An exposed tryptophan stands out at this site on a nucleotidyltransferase from Ignavibacteriales, at the start of a helix rich in aspartates. The binder is an antibody Fv with a heavy chain (HC) and a light chain (LC).

Target sequence: MSTDTIKEKIEKNKPEIAEKFFVKEIGLFGSYVRNEQTPKSDLDVLVDFYKPIGWDVVDLQDYLQKLLGVKVDLVLKKGLIRNKKLWKLVKQEVLYV

Starting design: VH: DVQLQESGPSLVKPSQTLSLTCSVTGDSLFLPRWSWIRKFPGNRLEYMGYVRYNGNTNYNPSLKSRISITRDTSKNQYYLDLNSVTTEDTATYYCANGRFEYWGQGTLVTVSA VL: DIVLTQSPATLSVTPGNSVSLSCRASQSIEDLLHWYQQKSHESPRLLIKYADTRMSGIPSRFSGSGSGTDFTLSINSVETEDFGMYFCQQSETPSSTFGGGTKLEIK

Folding the sequences together gives this model.
């Protein structure tokens, strides 16, 4: 599945993702953005929320995996930005949807 | 647009296994986790457990030795098994999604000799 | 593990008056607290999620507030259709818990 197809599927569902899961922003990074993915690659997804949703984040992960048909590695922006070195790398390549 | 329906016996004898089915119809794309909750006489609600779409479960510690929640994703059905029931397990049993946004109508199960 | 204590157990109110229902958590659950209404012979209905976010279709007379351990459901100008049971529920942990409920009844 191409990165463009993944982006389109997320875009079509973005209003409901925002409403159902309190998602403020969602973006792609990692191998799928660099076009280096293999069929076994995890999709790296960066999310930020209007407010923390606690354990309900497992529902967002499961939803995205079902929607996209690939294994999703869900990364929370607020945790990521505390690691300035890693955030700098991700910030340079993230493709916001 | 999502509908949940519980089914199973209304009367179970002590020491038997209570087995219920939750059938889900309608668009459930955003609902990957399914839960069982029961309401005792006296209006107390108890979370029993959930199963995720991937098969992983969580159970209320008070039920852990007796409960099993499974699923058949091809039928969009979710199952509750509660072993070794007693009269204290008499309750109305509900299925719901993981965030308890959608609920079935409930089914009263009486445990009586 | 996390105990939710609702008070009062029963609240009698004349329609038109306003009420507040309390839910207290045994430890901080941030704002991961949700409110449900259950009328006789009906299934529970989610009113408020994440302490203060009203669900679509819920009348504006319902509001939620609080964080940490102390939470309040407020009903401004109670209507006859509002009578029934009210429950709080926490989602901080994978094994969720419900409060004991508050019965809202006509005075």
């Amino acid at each position: 599945m191409s990165t463009d197809t993944i982006k389109e599927k997320i875009e079509k569902n973005k209003p409901e993702i925002a409403e159902k899961f309190f998602v403020k922003e969602i973006g792609l990074f990692g191998s799928y953005v660099r076009n280096e993915q293999t069929p076994k690659s995890d999709l790296d997804v960066l999310v930020d929320f209007y407010k923390p949703i606690g354990w309900d984040v497992v529902d967002l992960q499961d939803y995205l995996q079902k929607l996209l048909g690939v294994k999703v590695d869900l990364v929370l922006k607020k945790g990521l930005i505390r690691n300035k070195k890693l955030w700098k790398l991700v910030k340079q390549e993230v493709l916001y949807v | 647009d999502v509908q949940l329906q519980e089914s199973g016996p209304s009367l179970v004898k002590p020491s038997q296994t209570l087995s219920l089915t939750c059938s889900v119809t309608g668009d459930s794309l955003f609902l990957p986790r399914w839960s069982w909750i029961r309401k005792f006489p006296g209006n107390r609600l108890e979370y029993m457990g959930y199963v995720r779409y991937n098969g992983n479960t969580n159970y209320n510690p008070s039920l852990k030795s007796r409960i099993s929640i499974t699923r058949d994703t091809s039928k969009n059905q979710y199952y509750l098994d509660l072993n070794s029931v007693t009269t204290e397990d008499t309750a109305t049993y509900y299925c719901a999604n993981g965030r308890f946004e959608y609920w079935g109508q409930g089914t009263l199960v009486t445990v009586s000799a | 593990d996390i105990v939710l204590t609702q008070s009062p157990a029963t609240l009698s109110v004349t329609p038109g008056n306003s009420v507040s229902l309390s839910c207290r958590a045994s430890q901080s659950i941030e704002d991961l607290l949700h409110w449900y209404q259950q009328k006789s012979h009906e299934s529970p209905r989610l009113l408020i999620k994440y302490a203060d976010t009203r669900m679509s279709g819920i009348p504006s007379r319902f509001s939620g507030s609080g964080s940490g351990t102390d939470f309040t459901l407020s009903i401004n100008s109670v209507e006859t259709e509002d009578f029934g049971m009210y429950f709080c529920q926490q989602s901080e942990t994978p094994s969720s818990t419900f409060g004991g409920g508050t019965k809202l009844e006509i005075k």

Every structure here is computed, and every binding outcome is inferred from those models rather than measured. Numbering is sequential along each chain shown, and residues without an HC or LC label belong to the target. Each candidate is made from the template, the best design so far.

## Candidate 1

HC Leu29, in CDR-H1, rests against Tyr63 and Lys66. Is the design predicted to bind worse after HC Leu29 to Trp?

Prediction: No, it binds about the same, and the template stays. The larger ring keeps both contacts and reaches Leu67, but the extra hydrophobic surface seems to add little.

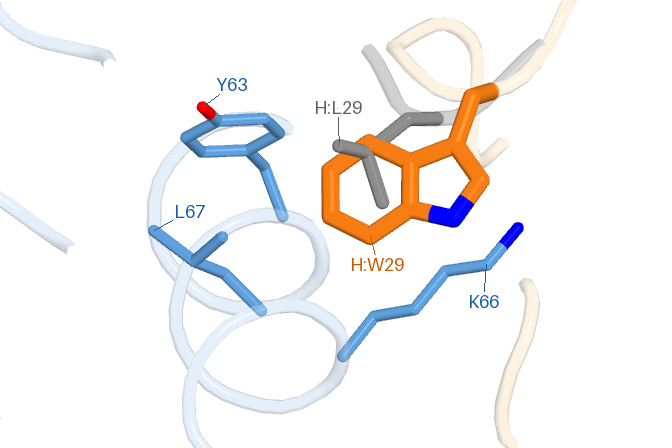
HC Leu29 to Trp, with the old side chain gray, the new one orange, and target Tyr63, Lys66 and Leu67 blue. Dashes in these pictures mark polar contacts in a single prediction; the text follows the consensus of the predictions, so the two can differ.

## Candidate 2

HC Phe30 lies among Glu16, Lys20, Phe21 and Tyr63, while LC Ser91 grazes Trp55 and Asp56. Are HC Phe30 to Arg and LC Ser91 to Lys together likely to strengthen binding?

Prediction: No, they probably weaken it greatly, and neither is kept. The model finds no reliable placement, so new contacts are unknown. Burying either long, charged side chain could be costly.

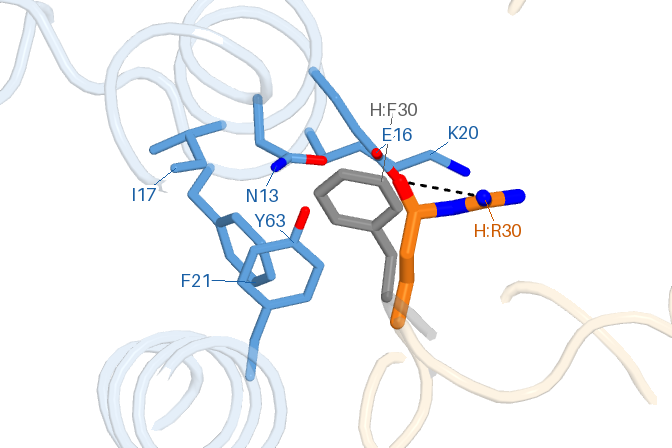
HC Phe30 to Arg, with target Glu16, Lys20, Phe21 and Tyr63.

## Candidate 3

HC Arg52, in CDR-H2, touches Val58 and forms a salt bridge with Asp62. Assume HC Arg52 to Leu is introduced. Is binding predicted to drop?

Prediction: Yes, it drops, so the arginine stays. The modelled complex is too uncertain to read, but leucine cannot pair with a carboxylate, which may explain the loss.

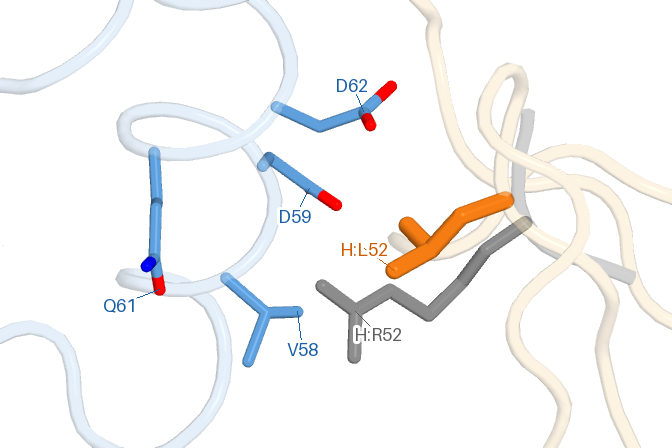
HC Arg52 to Leu, with target Val58 and Asp62.

## Candidate 4

HC Phe30 to Asn removes the ring lying among Glu16, Lys20, Phe21 and Tyr63. Does it leave predicted binding intact?

Prediction: No, it impairs binding and is dropped. Asparagine hydrogen-bonds to Glu16 and still meets Lys20 and Tyr63, but loses Phe21. A small polar group is probably a poor substitute for a ring in this partly aromatic patch.

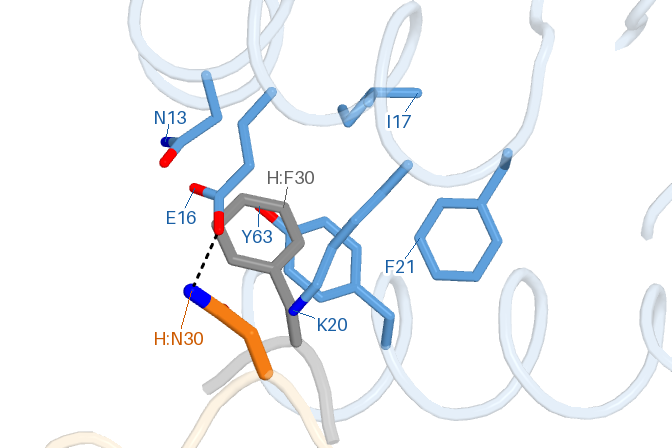
HC Phe30 to Asn, with target Glu16, Lys20, Phe21 and Tyr63.

## Candidate 5

LC Leu32 covers the loop residues Ile53 and Gly54, and LC Ser91 brushes Trp55 and Asp56. Is predicted binding worse after LC Leu32 to Gln and LC Ser91 to Gly?

Prediction: No, it is about the same, and the template stands. Glutamine keeps the loop contacts and hydrogen-bonds to the backbone of Pro52 and Gly54. Glycine makes a backbone hydrogen bond with Trp55, and LC Lys49 pairs with Asp56. These polar bonds may only repay the cost of displacing water.

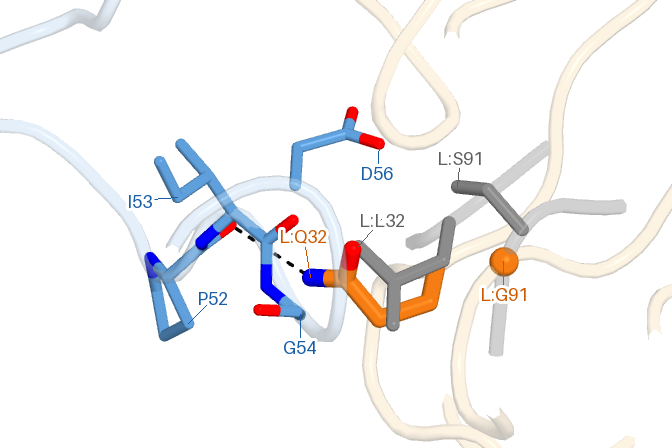
LC Leu32 to Gln and LC Ser91 to Gly, with target Pro52, Ile53, Gly54 and Asp56.

## Candidate 6

LC Asp31, in CDR-L1, forms a salt bridge with Lys51. Is LC Asp31 to Glu likely to strengthen binding?

Prediction: Yes, likely, and this becomes the template. The bridge persists, while HC Phe30 loses touch with Phe21. A longer side chain may reach the lysine more comfortably, though the contacts alone do not explain the gain.

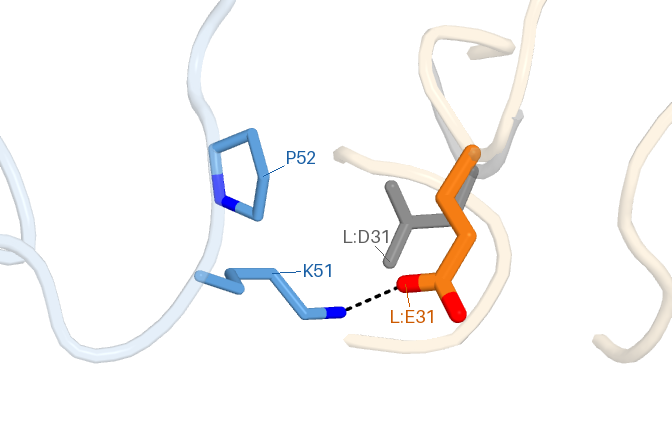
LC Asp31 to Glu, with target Lys51 and Pro52.

## Candidate 7

HC Arg99, in CDR-H3, pairs with Asp59, hydrogen-bonds to the Lys20 backbone and touches Phe21 and Asp56. Suppose HC Arg99 to Gln is made. Is binding predicted to drop?

Prediction: No, it stays level, and the template is unchanged. Glutamine keeps only the Asp56 contact and a hydrogen bond to Asp59, and LC Lys49 leaves Phe22. A neutral donor appears sufficient here.

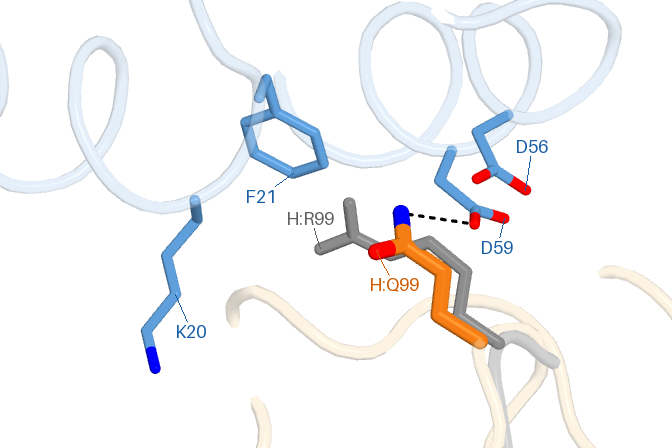
HC Arg99 to Gln, with target Lys20, Phe21, Asp56 and Asp59.

## Candidate 8

HC Ser28, in CDR-H1, has no lasting contact with the target. Does HC Ser28 to His leave predicted binding intact?

Prediction: Yes, essentially untouched, and the mutation is not kept. Histidine finds no partner either, and probably faces solvent.

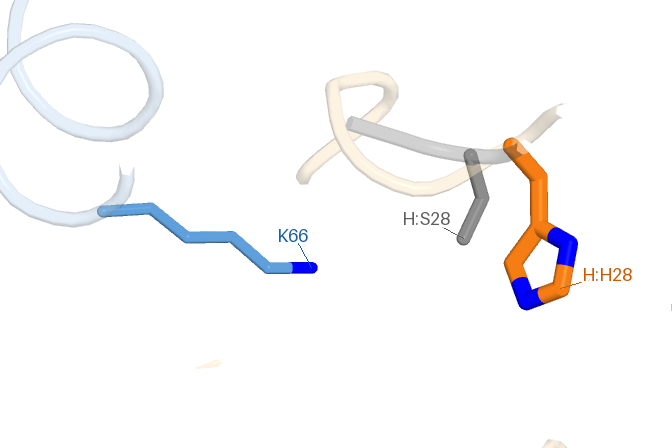
HC Ser28 to His, with target Lys66.

## Candidate 9

HC Ser28 to Asp puts a negative charge on the same unengaged position. Is this a worse predicted binder than the template?

Prediction: No, it binds about the same, so serine stays. Aspartate forms no stable contact, and a new one between HC Phe30 and Asp62 brings no evident benefit.

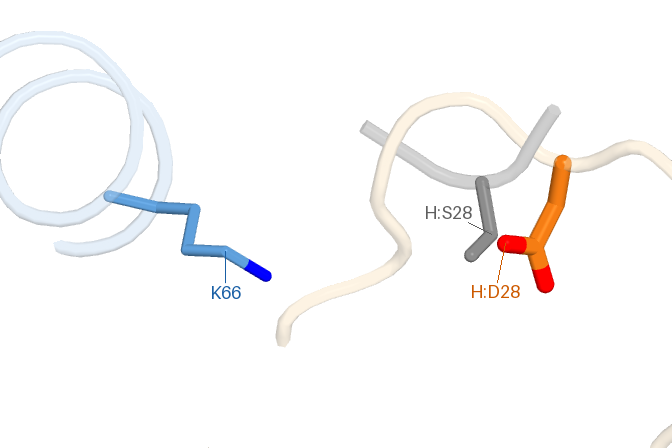
HC Ser28 to Asp, with target Lys66.

## Candidate 10

LC Tyr50, in CDR-L2, lies against Phe22, Lys51 and Ile53, hydrogen-bonding to Asp56 and, through its backbone, to Lys51. Is LC Tyr50 to Val likely to strengthen binding?

Prediction: No, it is probably neutral and is not adopted. Valine retains Phe22 and Lys51 but loses Ile53 and Asp56, and LC Glu31 loses its salt bridge. New contacts may compensate: LC Glu31 and LC Leu32 reach Pro52, and LC Ser91 bonds backbone to backbone with Trp55.

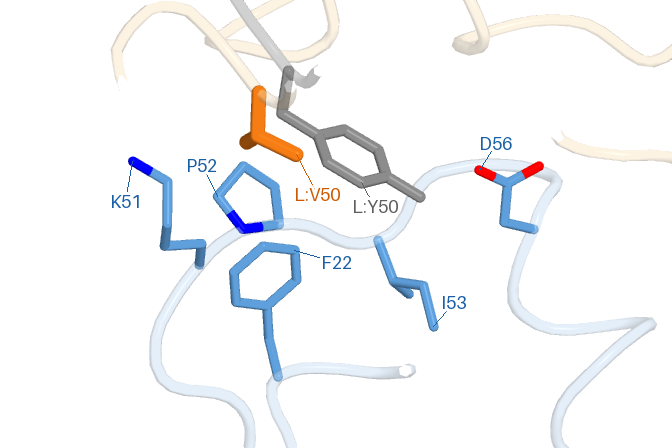
LC Tyr50 to Val, with target Phe22, Lys51, Ile53 and Asp56.

## Candidate 11

HC Arg99 engages Lys20, Phe21, Asp56 and Asp59, whereas LC Arg54 has no regular target partner. With HC Arg99 to Gln and LC Arg54 to Leu, is binding predicted to drop?

Prediction: No, it holds level, and the template stays. Glutamine again touches Asp56 and hydrogen-bonds to Asp59, which seems enough, and leucine stays clear of the target. HC Phe30 regains Phe21 as LC Lys49 loses Phe22.

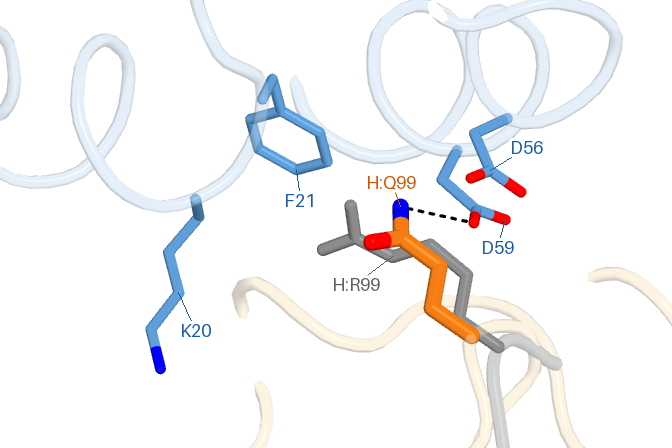
HC Arg99 to Gln, with target Lys20, Phe21, Asp56 and Asp59.

## Candidate 12

HC Arg52 touches Val58 and pairs with Asp62, and LC Asp52 pairs with Lys51. Do HC Arg52 to Leu and LC Asp52 to Asn leave predicted binding intact?

Prediction: No, they impair it and are discarded. Leucine merely rests on Asp62, and asparagine hydrogen-bonds to Lys51. New hydrogen bonds to Asp62 from HC Asn54 and the HC Tyr53 backbone apparently cannot make up for the lost salt bridges.

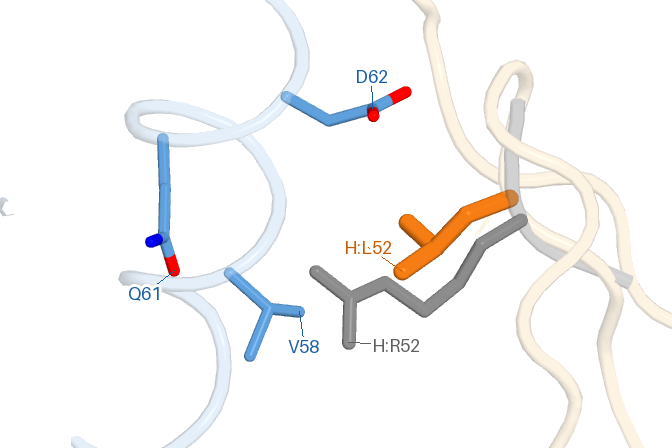
HC Arg52 to Leu, with target Val58, Gln61 and Asp62.

## Candidate 13

HC Ser28 to Thr adds a methyl group to a residue with no consistent target contact. Is predicted binding worse than the template's?

Prediction: No, it is better, and this becomes the template. Threonine just grazes Lys66, and HC Phe30 recovers Phe21. Since histidine and aspartate are neutral in effect here, threonine's branching near the backbone may help settle the loop.

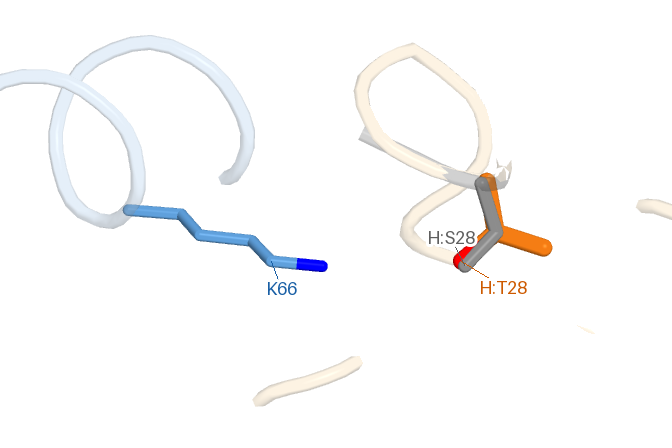
HC Ser28 to Thr, with target Lys66.

## Candidate 14

HC Arg52 meets Val58 and Asp62, and LC Thr53 leans on Phe22. Are HC Arg52 to Asn and LC Thr53 to Val likely to strengthen binding?

Prediction: No, the pair is probably neutral and is not kept. Asparagine hydrogen-bonds to Asp62, valine keeps Phe22, and HC Arg99 loses Phe21. Set against the leucine candidates, this suggests that Asp62 needs a polar partner at this position, though the valine could be masking a loss.

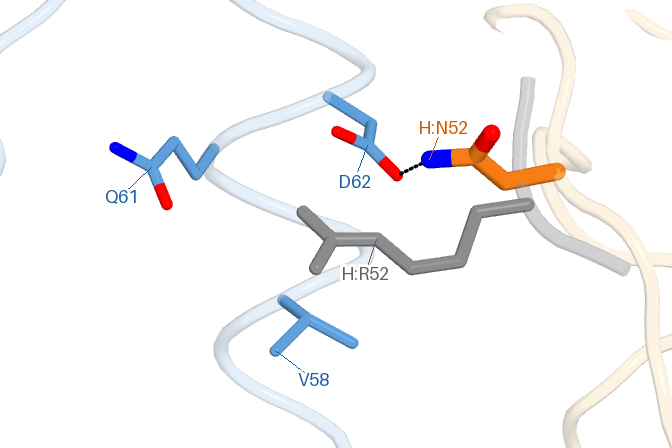
HC Arg52 to Asn, with target Val58, Gln61 and Asp62.

## Candidate 15

LC Pro94, in CDR-L3, sits against Trp55. Assume LC Pro94 to Gly is introduced. Is binding predicted to drop?

Prediction: Yes, it drops, so proline stays. Glycine hardly reaches Trp55, HC Tyr53 leaves Lys66, and LC Tyr50 no longer presses on Lys51. Proline probably offers both a nonpolar face for the tryptophan and a stiffer loop.

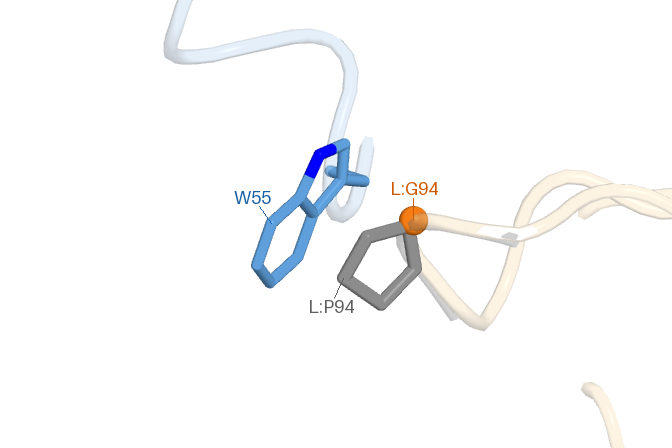
LC Pro94 to Gly, with target Trp55.

## Candidate 16

In this template, HC Leu29 rests on Tyr63, and LC Ser91 skims Trp55 and Asp56. Do HC Leu29 to Tyr and LC Ser91 to Pro leave predicted binding intact?

Prediction: No, they impair it, and neither is kept. Tyrosine moves to Lys66 and hydrogen-bonds there, while proline makes no lasting contact. HC Arg99, LC Tyr50 and LC Glu92 gain interactions with Asp56, Ile53 and Gly54, respectively. However, HC Phe30 loses Glu16, Lys20 and Phe21, a plausible cause that cannot be traced to either mutation alone.

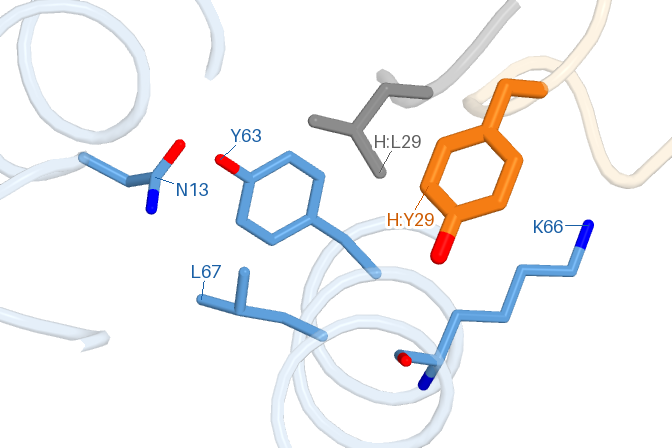
HC Leu29 to Tyr, with target Tyr63, Lys66 and Leu67.

## Candidate 17

HC Tyr53 lies against Lys66, and LC Leu32 covers Ile53 and Gly54. Is predicted binding worse after HC Tyr53 to Glu and LC Leu32 to Val?

Prediction: No, it is far better, and both enter the template. Glutamate touches Asp62 with no salt bridge to Lys66, which does not explain the gain. Valine keeps the loop contacts, LC Glu30 reaches Pro52, and LC Ser91 hydrogen-bonds to Asp56 and the Trp55 backbone. The smaller valine may let the light chain sit closer, but neither mutation is tested alone.

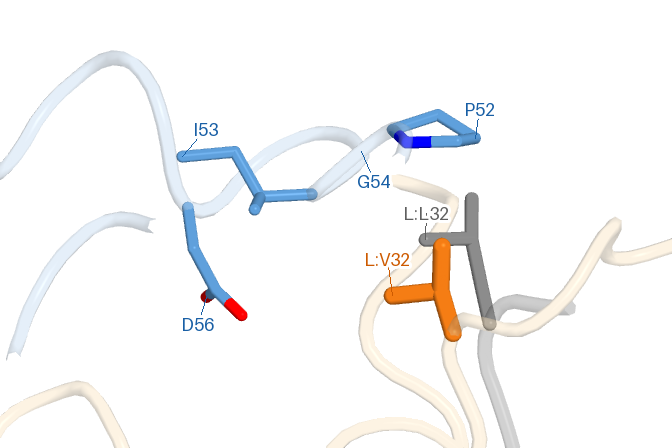
LC Leu32 to Val, with target Pro52, Ile53, Gly54 and Asp56.

## What the target wants

Candidate 17 is the best design overall and is predicted to bind far better than the start. It carries HC Ser28 to Thr, HC Tyr53 to Glu, LC Asp31 to Glu and LC Leu32 to Val.

Final design: VH: DVQLQESGPSLVKPSQTLSLTCSVTGDTLFLPRWSWIRKFPGNRLEYMGYVRENGNTNYNPSLKSRISITRDTSKNQYYLDLNSVTTEDTATYYCANGRFEYWGQGTLVTVSA VL: DIVLTQSPATLSVTPGNSVSLSCRASQSIEEVLHWYQQKSHESPRLLIKYADTRMSGIPSRFSGSGSGTDFTLSINSVETEDFGMYFCQQSETPSSTFGGGTKLEIK

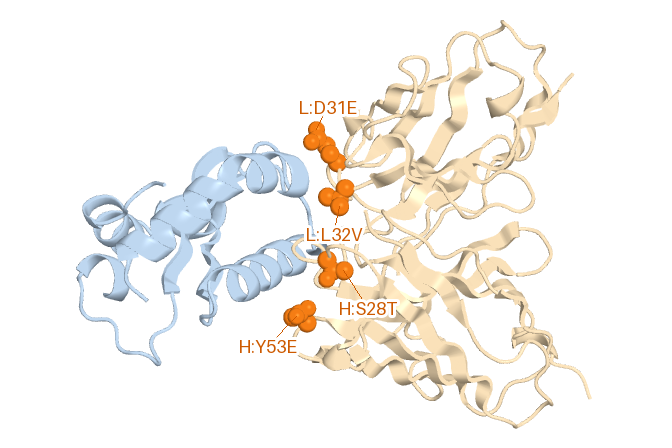
The final complex, with the target pale blue, the binder pale orange and the mutated side chains as orange spheres.

The predictions favor holding Trp55 with LC Pro94, HC Tyr50 and backbone hydrogen bonds from CDR-L3. Along the acidic helix, they favor positive or hydrogen-donating side chains at HC 52 and HC 99, beside the untested HC Arg33, which pairs with Asp56 and Asp59. They also favor phenylalanine at HC 30 against Tyr63, threonine at HC 28, glutamate at LC 31, and HC Glu53 together with a compact LC Val32.

The models argue against asparagine at HC 30, leucine at HC 52 and glycine at LC 94. They also disfavor HC Arg30 combined with LC Lys91, and HC Tyr29 combined with LC Pro91.